The target is PDE-3, a probable 3',5'-cyclic phosphodiesterase from Caenorhabditis elegans.

Target sequence: RYDTRELDTDPDLAETAVWSFPIFQMSRKHPQTILSRLTYNIFQQAELFRIFKVSPIKFFNFFHALEKGYWEIPYHNRIHAADVLHGCYYLSAHPVRSTFLTPKTPDSVLTPPHPHHQHSSIMSQLSTLELMALFTAAAMHDYDHPGRTNAFLVQVEDKKAILYNDRSVLENHHAAESWKLLNKPENHFIENLDPAEMKRFRYLVLEYILATDLKQHFEIIMTFTERLTEIDVQVETDRLLIGKLLIKMADINSPTKPYGLHRQWTDRICEEFYEQGDDERRRGLPITPYMDRGDAQVAKLQDSFIAHVVSPLATAMNECGLLPILPGLDTSELIINMEHNHRKWKEQIELE

The site is largely helical, including target residues R28, R263, Q264, D267, R268 and E271, with loops contributing P22, E72, I73 and P74, among others.

The binder is a nanobody, starting as: QLQLQESGPGLVKPSETLSLTCTVSGGSIRSMDFYWGWIRQPPGKGLEWIGDIQYSGQTYYNPSLENRVTISVDTSKNQFSLKLSSVTAADTAVYYCAREYLDTHGWPHFDVRGQGTLVTVSS

Numbering is sequential along each chain, not an antibody scheme. All structures and changes in binding here are computed predictions, not measurements.

## Variant 1: Q58W/Y101E

The binder's Q58, in CDR2, rests against target D267, and its Y101, in CDR3, against target R28. What does Q58W/Y101E do?

Result: Predicted binding is greatly reduced, and the starting design stays. The binder cannot be placed reliably, so its contacts offer no explanation. Either mutation, or both, could be responsible.

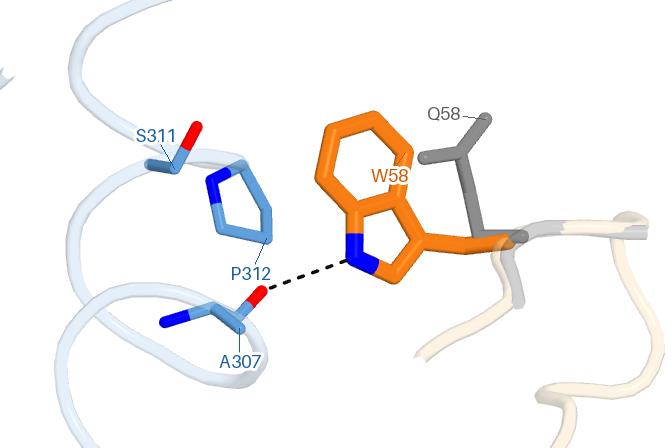
Q58W near target A307, S311 and P312, with the old binder laid onto the new pose; close-ups show the old side chain in gray, the new in orange and target residues in blue. Only one of the repeated predictions is pictured each time, with dashes for its possible hydrogen bonds; the text goes by what most predictions agree on, which may be fewer bonds.

## Variant 2: M32Y/Y60H

In CDR1, M32 touches target P74 and R268, with a backbone hydrogen bond to R268. In CDR2, Y60 lies against target R263 and D267 and hydrogen-bonds to D267. How does M32Y/Y60H compare?

Result: It is inferior by the score and is dropped. Y32 adds contact with target E72 and I73, hydrogen-bonding to E72. H60 hydrogen-bonds to R263 but leaves D267, while binder Q58 trades D267 for a hydrogen bond to target Y274. The losses at D267 may outweigh the gains, though neither mutation is tested alone.

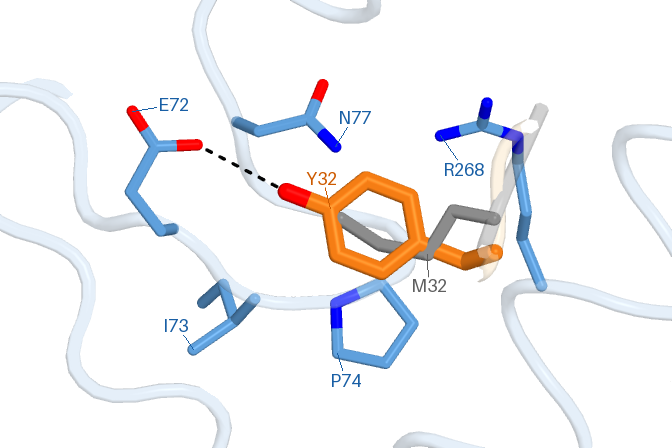
M32Y beside target E72, I73, P74 and R268.

## Variant 3: H105T

H105, in CDR3, only grazes target P258, Y259 and G260. Does H105T matter?

Result: Predicted binding is essentially unchanged, and H105 stays. Threonine still brushes Y259 and G260. Binder Q58 loses contact with target D267, and binder T104 loses its backbone hydrogen bond to target L261. Position 105 probably contributes little.

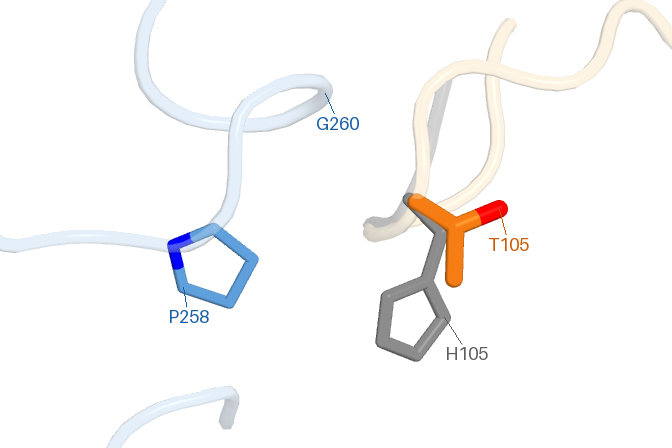
H105T beside target P258 and G260.

## Variant 4: M32F/Y101W

Binder M32 meets target P74 and R268, and binder Y101 meets target R28. What follows from M32F/Y101W?

Result: Predicted binding is improved, making this the best design so far. F32 keeps methionine's contacts and adds target I73, while W101 covers target Q25 as well as R28. Binder L102 gains a backbone hydrogen bond to target Q264. Broader aromatic surfaces plausibly pack better, but the credit cannot be divided between the mutations.

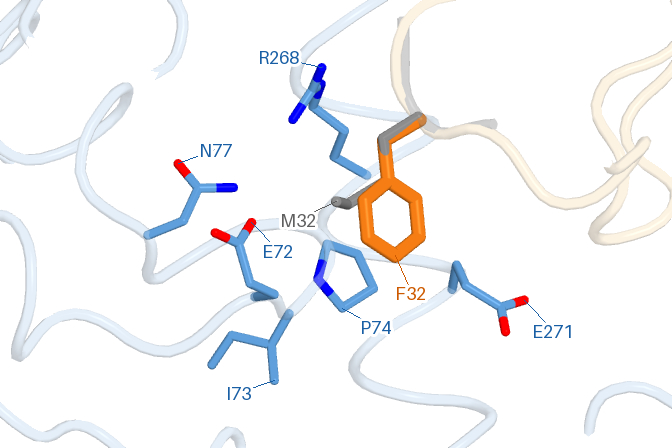
M32F beside target E72, I73, P74 and R268.

## Variant 5: W101H

The binder's W101 now lies against target Q25 and R28. What is the effect of a smaller, more polar ring, W101H?

Result: The variant is far inferior by the score, so W101 remains. No dependable pose emerges. Histidine may offer too little surface to the glutamine and arginine, whose flat end groups often stack on large aromatic rings.

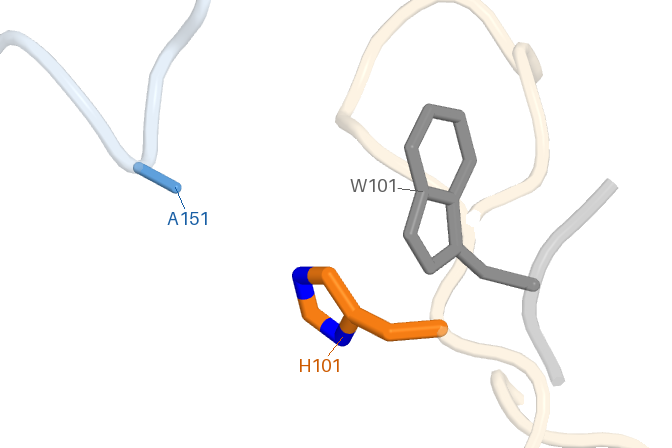
W101H near target A151, with the old binder laid onto the new pose.

## Variant 6: L102S

L102, in CDR3, nestles against target R263 and Q264, with a backbone hydrogen bond to Q264. How does L102S fare?

Result: Predicted binding is sharply reduced, and leucine is kept. The binder's placement becomes uncertain. A likely reason is that small, polar serine cannot cover the hydrocarbon stems of those target side chains.

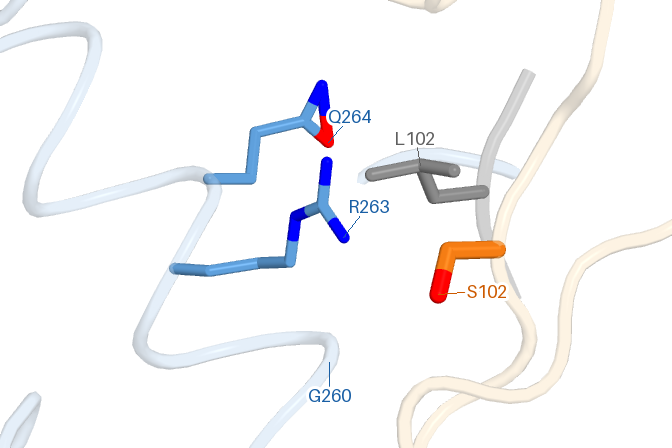
L102S beside target G260, R263 and Q264.

## Variant 7: Q54G

Q54, in CDR2, touches target D267. What happens when Q54G removes its side chain?

Result: Predicted binding is about the same, and the mutation is not adopted. Glycine makes no lasting target contact, and binder F34 loses touch with target R28. The glutamine apparently adds little.

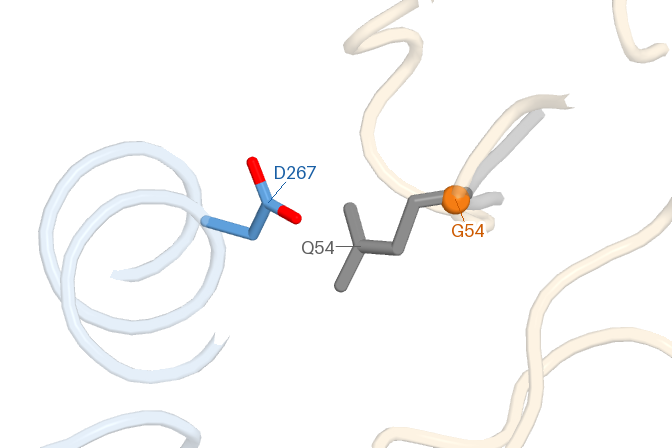
Q54G beside target D267.

## Variant 8: Q54Y

With binder Q54 still against target D267, what does Q54Y do?

Result: Predicted binding is greatly improved, and this becomes the best design so far. Y54 also sits against D267, and binder F32 gains contact with target E72. A broad, rigid ring may fill space that glutamine and glycine leave open, although the contacts alone hardly explain so large a gain.

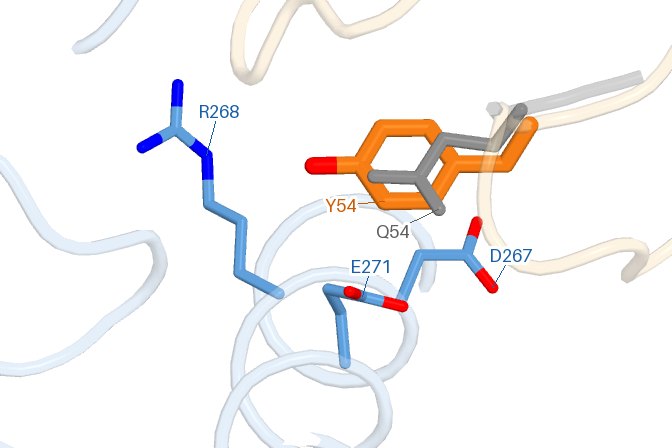
Q54Y beside target D267, R268 and E271.

## Variant 9: L102V

Binder L102 contacts target R263 and Q264. How does the shorter, branched side chain of L102V compare?

Result: It leaves predicted binding roughly unchanged, so leucine stays. Valine preserves those contacts and the backbone hydrogen bond to Q264. Binder Q58 picks up target D267, while binder T104 loses its backbone bond to target L261. The contrast with serine suggests that nonpolar character matters more than leucine's full length.

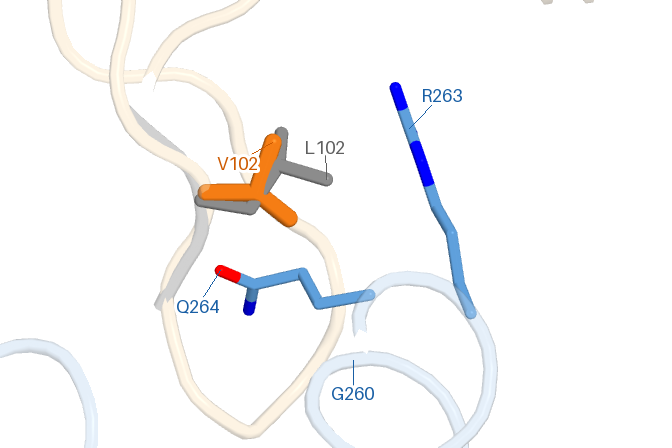
L102V beside target G260, R263 and Q264.

## Variant 10: L102F

L102F puts an aromatic ring where the binder's leucine meets target R263 and Q264. What is the effect?

Result: By the score it is far inferior, and it is discarded. F102 retains R263 and the backbone hydrogen bond but no longer packs against Q264. Binder Y60 gives up its packing and hydrogen bond with target D267, and binder S56 leaves target Y274. New contacts, from Y60 to target Y259 and binder T104 to target S20, do not compensate. The ring probably crowds its neighbours.

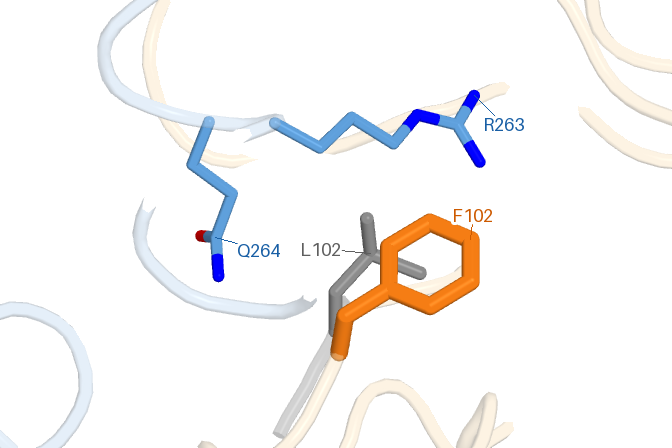
L102F beside target R263 and Q264.

## Variant 11: F32W

Binder F32 lies along the target loop of E72, I73 and P74. Does F32W make a difference?

Result: Predicted binding is effectively unchanged, and F32 is retained. Tryptophan touches the same residues, suggesting that phenylalanine already covers the useful surface.

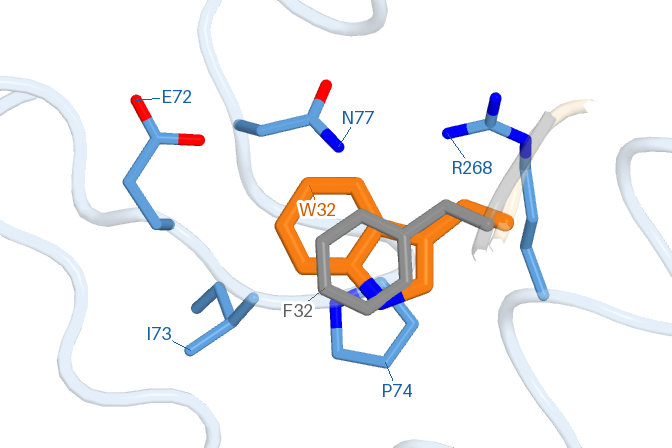
F32W beside target E72, I73, P74 and R268.

## Variant 12: L102I

L102I moves the branch point of the binder side chain facing target R263 and Q264. How does this isomer fare?

Result: It is slightly superior by the score and becomes the best design so far. I102 keeps leucine's packing and backbone hydrogen bond, and binder Q58 gains contact with target D267. Valine brings that contact too, without benefit, so the small advantage may lie in isoleucine's fit.

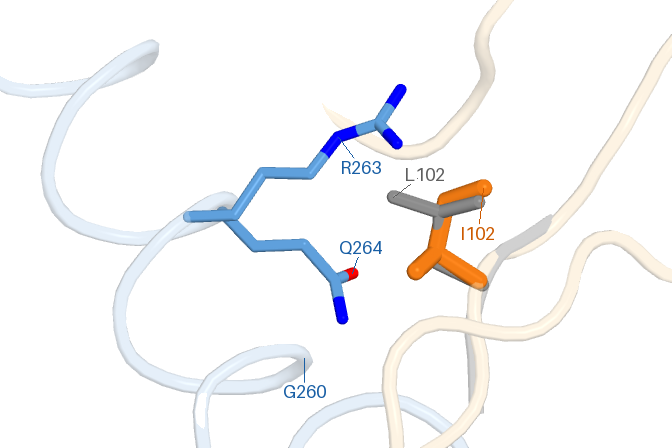
L102I beside target G260, R263 and Q264.

## Variant 13: D52H

D52, in CDR2, forms a salt bridge with target R263. What happens with D52H?

Result: There is little change in predicted binding, and D52 stays. H52 hydrogen-bonds to R263, and binder R30 gains a salt bridge to target E275. Binder F32 loses its backbone hydrogen bond to target R268, and binder Y35 its packing against target R263 and Q264. These gains and losses may roughly cancel.

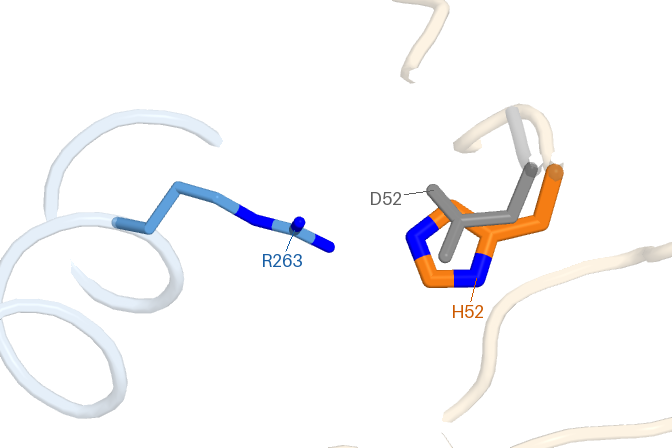
D52H beside target R263.

## Variant 14: D52A

Binder D52 again starts out paired with target R263. What does D52A do?

Result: Predicted binding is reduced, and aspartate is kept. Alanine has no consistent target contact, and binder Q58 loses target D267. Taken with the histidine variant, this suggests that R263 benefits from a polar partner, not necessarily a charged one.

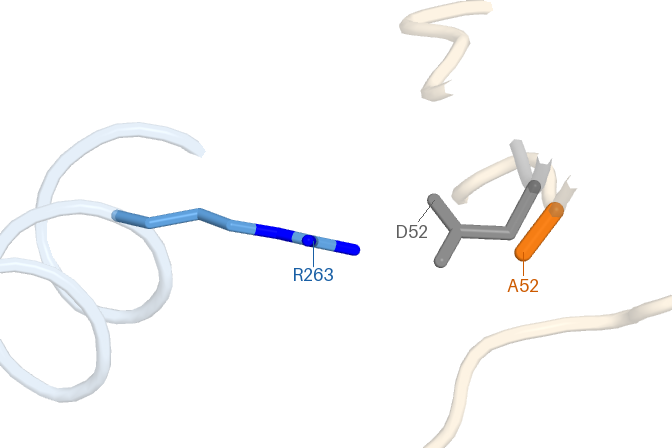
D52A beside target R263.

## What the predictions favor

The best design overall is variant 12, carrying M32F/Q54Y/Y101W/L102I, with predicted binding greatly improved over the start.

Final sequence: QLQLQESGPGLVKPSETLSLTCTVSGGSIRSFDFYWGWIRQPPGKGLEWIGDIYYSGQTYYNPSLENRVTISVDTSKNQFSLKLSSVTAADTAVYYCAREWIDTHGWPHFDVRGQGTLVTVSS

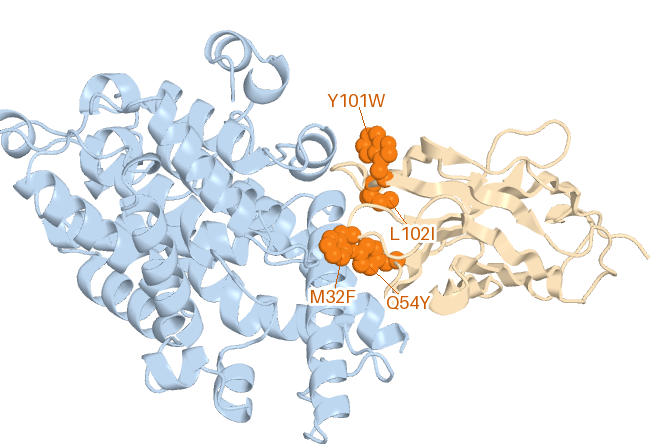
The final complex, with the target in pale blue, the binder in pale orange and side chains that differ from the start as orange spheres.

The predictions favor aromatic side chains at binder position 54, where tyrosine meets target D267, and at 101, where tryptophan covers target Q25 and R28. At binder position 32, phenylalanine and tryptophan serve about equally against the target's E72–P74 loop, though their advantage over methionine is never isolated.

Around target R263 and Q264, they favor a medium-sized aliphatic residue at binder position 102, with isoleucine narrowly ahead, and a polar partner for R263 at binder position 52. The final model also keeps hydrogen bonds from binder Y35 and Y60 to target D267 and a salt bridge from binder D33 to target R268, none tested separately.

The mutations to avoid, by these predictions, are serine or phenylalanine at 102, histidine at 101, alanine at 52, and the pairs Q58W/Y101E and M32Y/Y60H.